Mutating a minibinder against an Mrr-like N-terminal domain protein

The target is a restriction system protein from Chloroflexota, or possibly one domain of it: MDNEMLFQAILMALSCHRGRYNRAEKWRLVETVFAVQIPQAQRNPNNPYDRQFREAVSHMRHNGLLIGSDSKGGYWLMEDIDEVLDVAGQFRRRAKDLLHSASKLESTGRSVFGGQRRLF

The starting binder has 66 residues: NYEEIKELIEKAARYMIRLQKEGKPTEEDKEKVKILLEAIIKIARENGYDKIAEILENILEEFLSQ

This is the structural model for those sequences.
């Protein structure tokens, strides 16, 4: 199954889940669109199906599909502008966190290794 | 062939999304989706795409249960 087929499967699975009060649970979506059964013990961020699913949703969003999500693993098709602004805000906060993490890493590294540049 | 099945699935996805824009699907809408997806499932299995057929069956089951 290629990526385009996976995208269509995700869209069809989400067709039952319009609006933030009609969320689909991520692991049920994963089991549906990959046709697999995932035992509870394997439902964690290291699961390769979870990674493939999250990458697919990210790709679909970059192509303009209005897929909502929350921190509890809910997914839905957005149906109004307030939902769009809420989800976009979540993405902006994550982007700020990543940029902050990059700046912190650089600052820490310069402090640790740059301190050996002291002329004393 | 694979490209024909892919086109059918893309059309089915657009139809199902359009139905949901108008609210909860009616029993008539569910029957139409059932006929459409079952036809695609049959074609997929006849051409050896069992995984695709399984995925569509799961989707159909969830769609009909709402």
């Amino acid at each position: 199954m290629d990526n385009e087929m996976l995208f269509q499967a995700i869209l069809m699975a989400l067709s039952c889940h319009r609006g933030r009060y009609n969320r689909a649970e991520k692991w049920r979506l994963v089991e549906t669109v990959f046709a697999v059964q995932i035992p509870q013990a394997q439902r964690n961020p290291n699961n390769p199906y979870d990674r493939q699913f999250r990458e697919a949703v990210s790709h679909m969003r970059h192509n303009g599909l209005l897929i909502g999500s929350d921190s509890k693993g809910g997914y839905w098709l957005m149906e109004d502008i307030d939902e769009v602004l809420d989800v976009a805000g979540q993405f902006r906060r994550r982007a700020k966190d990543l940029l902050h993490s990059a700046s912190k890493l650089e600052s820490t590294g310069r402090s640790v290794f740059g301190g050996q540049r002291r002329l004393f | 062939n694979y490209e024909e099945i892919k086109e059918l699935i893309e059309k089915a996805a657009r139809y199902m999304i359009r139905l949901q824009k108008e609210g909860k699907p009616t029993e008539e809408d569910k029957e139409k989706v059932k006929i459409l997806l079952e036809a695609i499932i049959k074609i997929a299995r006849e051409n050896g795409y069992d995984k695709i057929a399984e995925i569509l069956e799961n989707i159909l089951e969830e769609f009909l249960s709402q």

The site centers on the target's first helix, where Met5, Ala9, Leu11, Met12 and Cys16 offer nonpolar surface beside polar Gln8 and Ser15. Acidic Asp2 and Glu4 lie at one end, and Thr32 through Ala35 form a neighboring patch. The binder meets this surface with its first and third helices. All structures and effects described here are model predictions, plausible but unverified by measurement. Each mutant is made from, and compared with, the best design so far, called the incumbent.

The first mutant has glutamine in place of binder Ile17, which rests against target Leu11 and Ser15. It scores below the incumbent. Glutamine keeps only the Leu11 contact, and its polar amide is probably a poorer partner for that leucine.

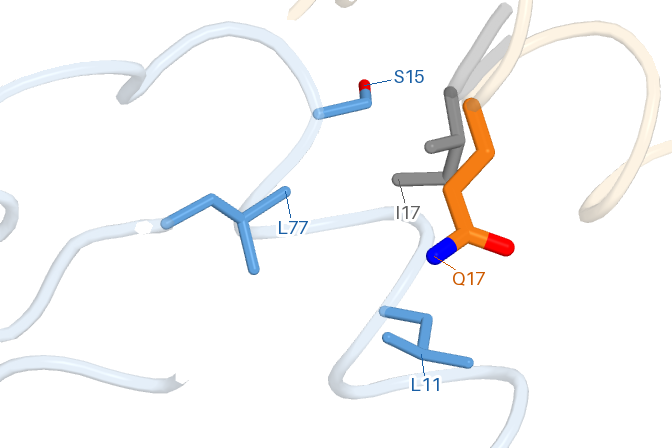
Glutamine in place of Ile17 near target Leu11 and Ser15, with the old side chain gray, the new one orange and target residues blue. Each close-up shows one of several predicted models, with close polar atoms joined by dashes; the description keeps to bonds found in a majority of the models.

Next comes leucine in place of Ala13, a first-helix residue touching target Met12. This is expected to hurt badly. Leucine reaches target Gln8 and Leu11 as well, but binder Glu10 loses Gln8. Its branched bulk may fit awkwardly here despite the added contacts.

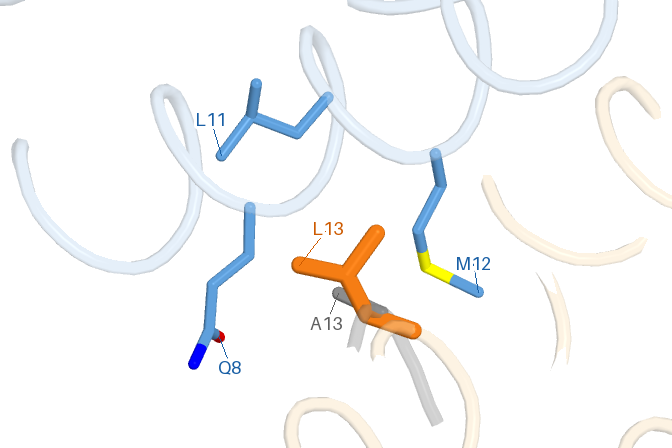
Leucine in place of Ala13, with target Gln8, Leu11 and Met12.

Glycine in place of Ala13 removes the methyl group that meets target Met12. The mutant scores level with the incumbent, which stays. Glycine only grazes target Gln8 and Met12, while small gains and losses appear elsewhere, so the methyl seems to contribute little.

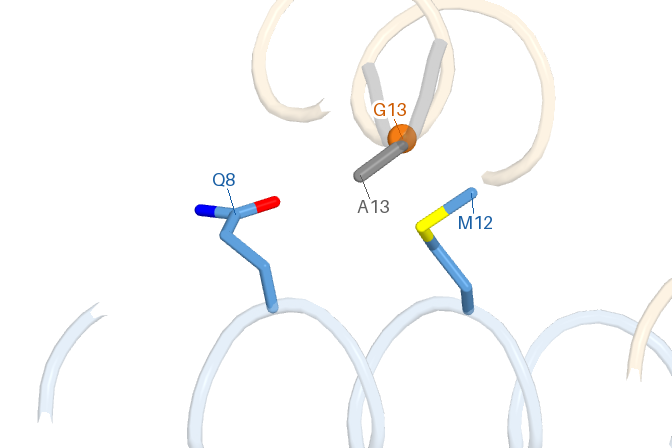
Glycine in place of Ala13, with target Gln8 and Met12.

A double mutant has phenylalanine in place of Lys51 and leucine in place of Gln66. The lysine, in the third helix, hydrogen bonds to the backbone of target Phe34 and Ala35; the terminal glutamine touches target Cys16. The pair scores far below the incumbent. Leucine keeps Cys16, and phenylalanine lies against target Met1, Phe34 and Ala35 but cannot supply the hydrogen bonds. Their loss is a plausible cause, though neither mutation is tested alone.

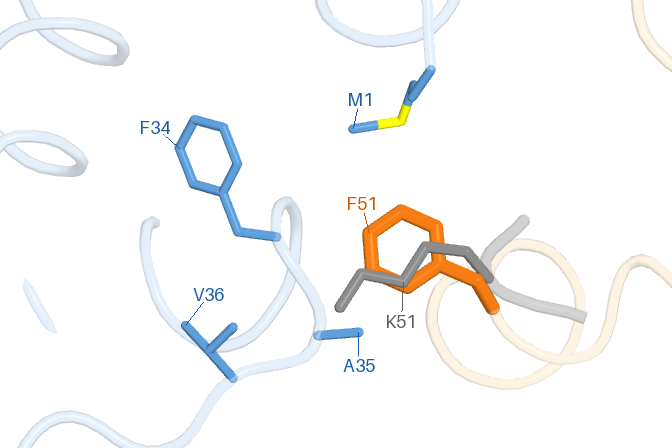
Phenylalanine in place of Lys51, with target Met1, Phe34 and Ala35.

Another pair puts arginine in place of Met16, which contacts target Met12, and aspartate in place of Ile55, which contacts target Met1 and Val33. Together they are expected to hurt severely. The model finds no reliable arrangement for the complex. Both mutations bring charge to nonpolar contacts, and either could be responsible.

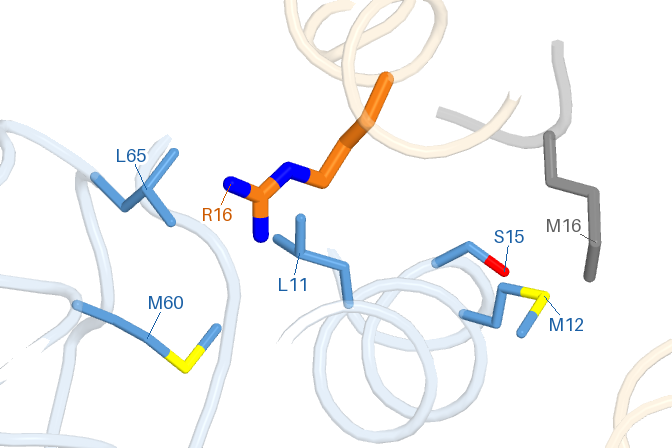
Arginine in place of Met16, overlaid on the incumbent's pose near target Leu11, Met12 and Ser15.

Binder Ile59, in the third helix, sits against target Ala9 and Met12. With tyrosine in place of Ile59, the design scores far lower and cannot be positioned with confidence. The ring is probably too large for this space.

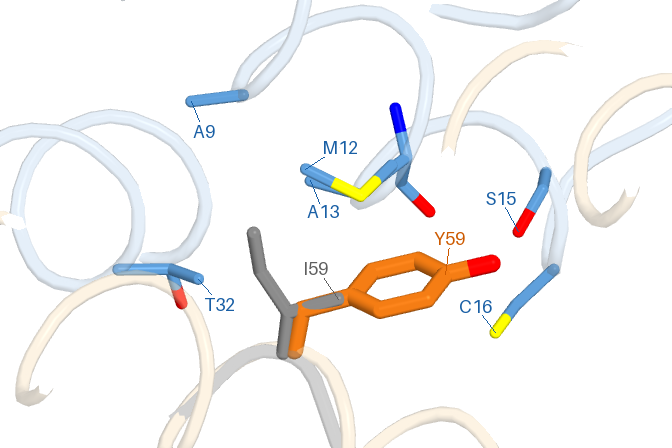
Tyrosine in place of Ile59, overlaid on the incumbent's pose near target Ala9, Met12, Ala13 and Thr32.

Leucine in place of Ile59 presents the same atoms, differently branched, to target Ala9 and Met12. It too scores far below the incumbent. Leucine keeps both contacts and adds target Ala13 and Thr32, while binder Asn58 loses Thr32. These contacts hardly explain so large a drop, but both substitutions suggest that the position demands a particular shape.

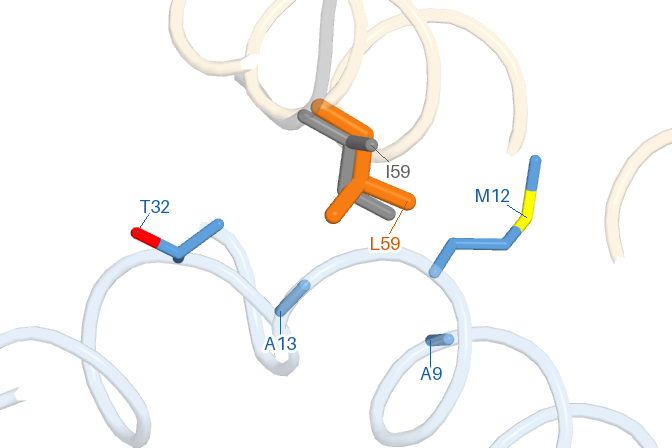
Leucine in place of Ile59, with target Ala9, Met12, Ala13 and Thr32.

Tyrosine in place of Met16 alters another of the binder's contacts with target Met12. The expected harm is large. The ring touches target Met12 and Ser15, but binder Ile9, Ile17 and Gln20 lose contact with target Gln8, Ser15 and Arg18, respectively. A rigid ring may dislodge the first helix where flexible methionine fits.

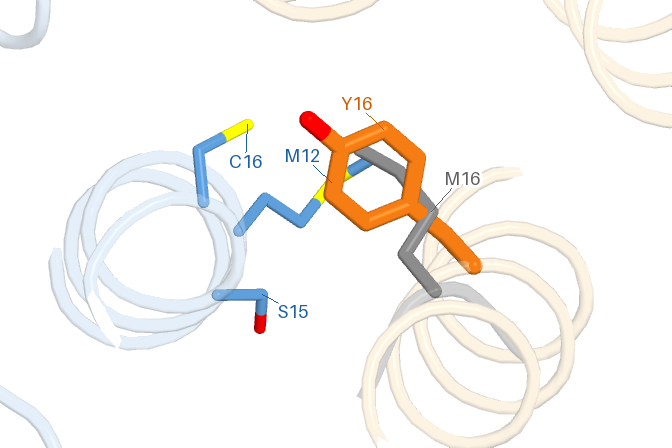
Tyrosine in place of Met16, with target Met12, Ser15 and Cys16.

Near the end of the third helix, Phe63 covers target Cys16. Methionine in place of Phe63 scores about the same as the incumbent and is not kept. It preserves the contact, although binder Tyr2 and Gln20 each lose a hydrogen bond. An aromatic ring seems unnecessary here.

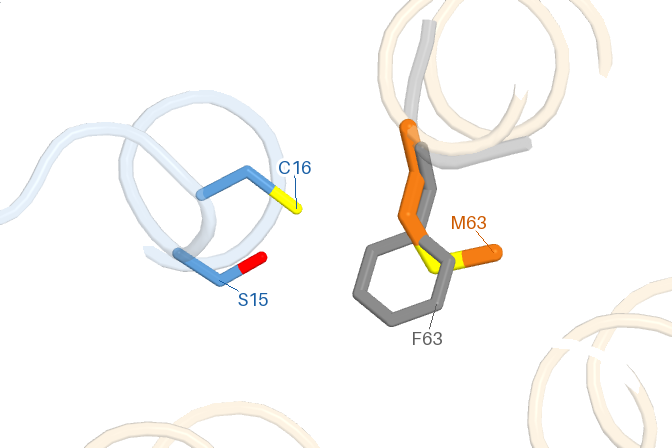
Methionine in place of Phe63, with target Ser15 and Cys16.

Arginine in place of Ala13 returns to the small binder residue beside target Met12. This mutation is expected to help, and the mutant becomes the incumbent. Arginine lies along target Leu11 and Met12 and hydrogen bonds to target Gln8. Unlike leucine, it has a slender, flexible stem and a polar tip, which probably suit this mixed surface.

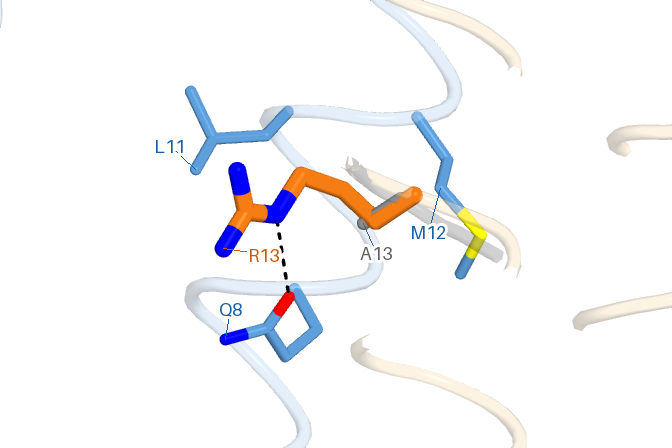
Arginine in place of Ala13, with target Gln8, Leu11 and Met12.

The next mutant has proline in place of Ile55, the third-helix partner of target Met1 and Val33. It scores below the incumbent. Proline retains both contacts and adds target Ala35, but binder Lys51 loses its hydrogen bond and packing with that alanine. Lacking a backbone NH, proline may distort the helix.

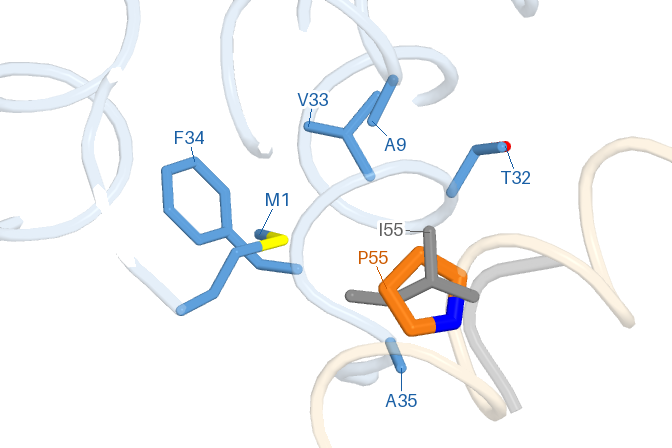
Proline in place of Ile55, with target Met1, Val33 and Ala35.

Aspartate in place of Arg13 is now combined with isoleucine in place of Glu54. The arginine engages target Gln8, Leu11 and Met12, whereas the glutamate only brushes target Ala35. The combination is expected to hurt greatly, and no dependable complex emerges. A short carboxylate beside nonpolar residues is the likelier culprit, but the two effects are not separated.

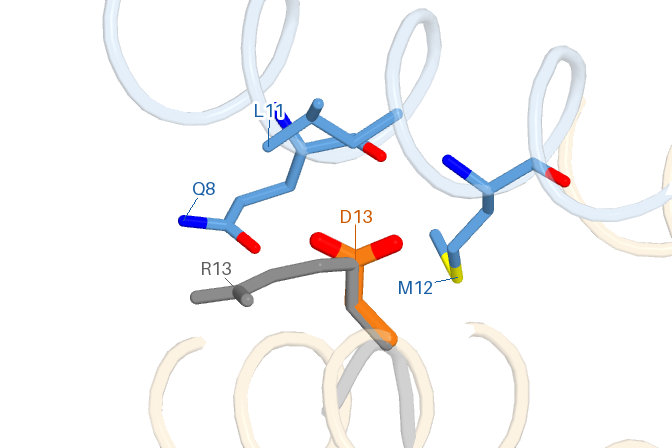
Aspartate in place of Arg13, overlaid on the incumbent's pose near target Gln8, Leu11 and Met12.

Two first-helix mutations follow: tryptophan in place of Tyr2 and phenylalanine in place of Ile9. The tyrosine hydrogen bonds to target Asp2 and touches Met5; the isoleucine touches target Met5 and Gln8. The mutant scores on a par with the incumbent, and neither mutation is retained. Phenylalanine adds target Ala9 and Met12, but tryptophan keeps only Met5, and binder Lys6 loses its salt bridge to target Glu4. Gains and losses may cancel.

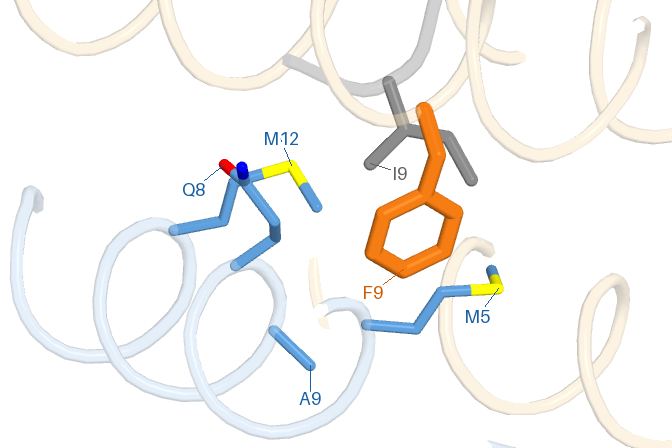
Phenylalanine in place of Ile9, with target Met5, Gln8, Ala9 and Met12.

Arginine in place of Met16 appears again, now with glutamate in place of Lys51. The old residues contact target Met12 and the backbone of target Phe34 and Ala35, respectively. The result scores far below the incumbent, with no trustworthy placement. Arginine brings charge beside Met12, and glutamate cannot donate hydrogen bonds to backbone carbonyls, so both are suspect.

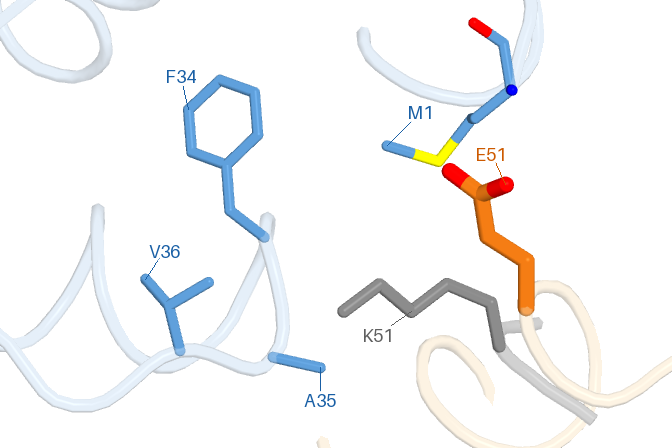
Glutamate in place of Lys51, overlaid on the incumbent's pose near target Met1, Phe34 and Ala35.

Valine in place of Ile9 is paired with lysine in place of Glu10. The isoleucine meets target Met5 and Gln8, while the glutamate touches Gln8 and lies near the like charge of target Glu4. This mutant scores above the incumbent and replaces it. Valine keeps both contacts, and lysine keeps Gln8 while forming a salt bridge with Glu4, although binder Glu3 now approaches acidic target Asp2. Turning repulsion into attraction is a likely explanation, but valine's share is unknown.

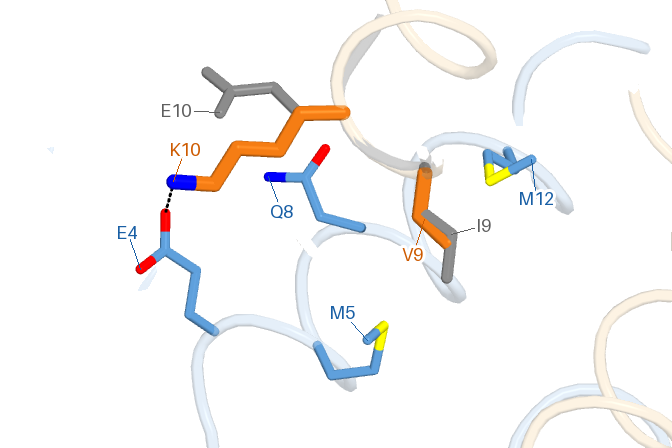
Valine in place of Ile9 and lysine in place of Glu10, with target Glu4, Met5, Gln8 and Met12.

Arginine in place of Met16 is then joined by methionine in place of Leu56, changing two binder residues that touch target Met12. This is expected to hurt heavily, and the binder's position becomes uncertain. Arginine at 16 has accompanied that outcome with three different partners, which implicates it without isolating it.

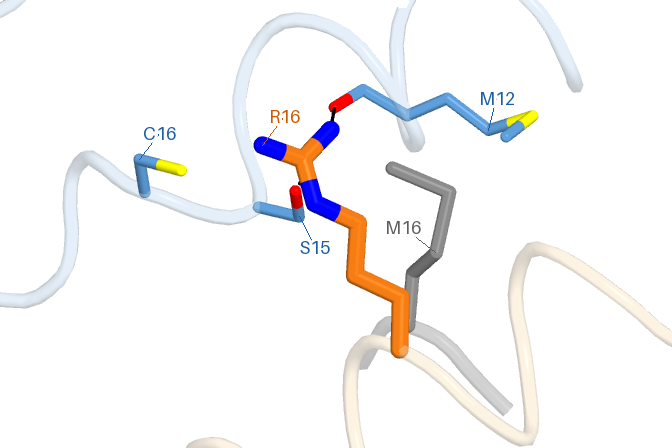
Arginine in place of Met16, with target Met12, Ser15 and Cys16.

Histidine in place of Lys10 comes with glycine in place of Gln66. The lysine forms the salt bridge to target Glu4, and the glutamine touches target Cys16. The mutant scores below the incumbent. Histidine, usually uncharged, makes a hydrogen bond to Glu4 instead, and glycine has no lasting contact. Either loss may outweigh the packing gained elsewhere.

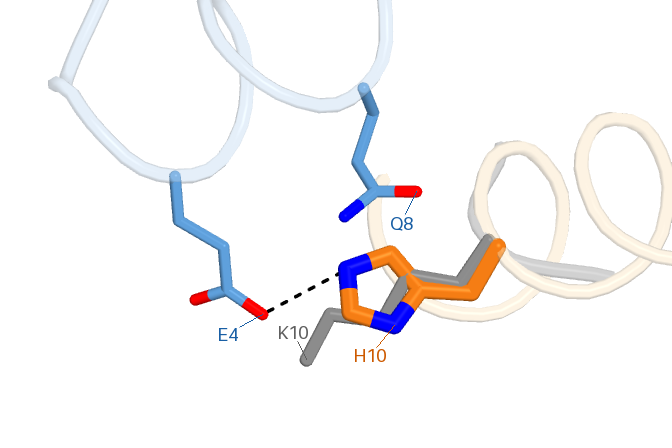
Histidine in place of Lys10, with target Glu4 and Gln8.

Histidine in place of Lys10 is also combined with proline in place of Lys51, altering the partners of target Glu4 and of the backbone at target Phe34 and Ala35. The pair is expected to hurt a great deal. Histidine now only skims target Gln8, and proline makes no stable contact. The steeper drop than in the preceding mutant suggests that proline at 51 costs more than glycine at 66.

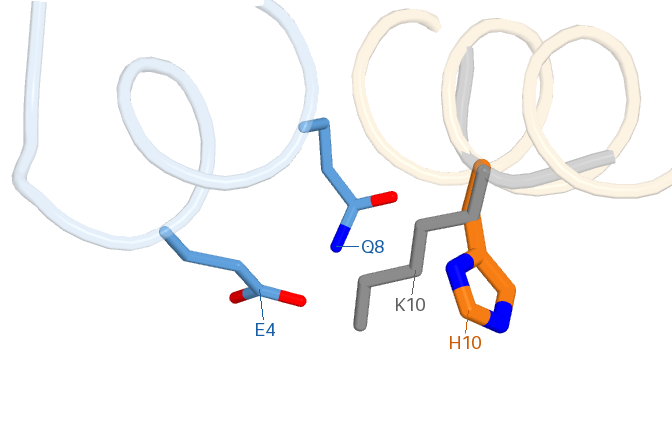
Histidine in place of Lys10 in the mutant with Pro51, beside target Glu4 and Gln8.

The best design carries Val9, Lys10 and Arg13, scores far above the start, and has a confidently predicted interface: NYEEIKELVKKARRYMIRLQKEGKPTEEDKEKVKILLEAIIKIARENGYDKIAEILENILEEFLSQ

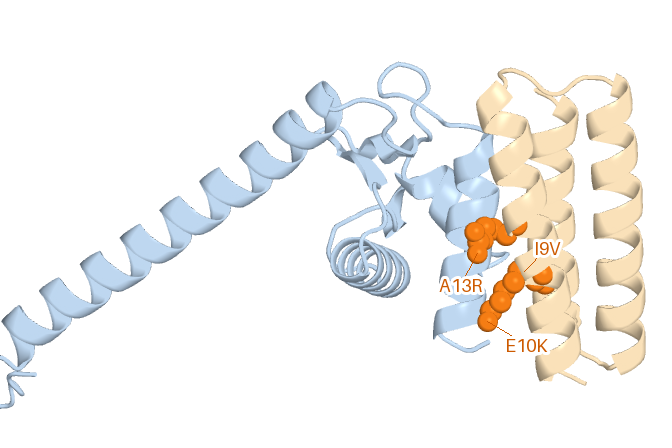
The final complex, with the target pale blue, the binder pale orange and side chains that differ from the start as orange spheres.

The predictions favor a closely fitted nonpolar center around target Met12, supplied by binder Met16, Leu56 and Ile59, with Ile55 against target Met1 and Val33. Isoleucine is preferred to glutamine at 17. Binder positions 2, 9 and 63 appear more tolerant, accepting other largely nonpolar side chains.

Around that center, the predictions favor long, positively charged binder residues: Lys6 and Lys10 toward target Asp2 and Glu4, Arg13 reaching across target Leu11 and Met12 to Gln8, and Lys51 donating hydrogen bonds to the backbone of target Phe34 and Ala35. They disfavor tyrosine at 16 or 59, leucine at 13 or 59, and proline at 55. On the less direct evidence of double mutants, they also argue against charge at 16 or 55, aspartate at 13, and giving up either Lys10 or Lys51.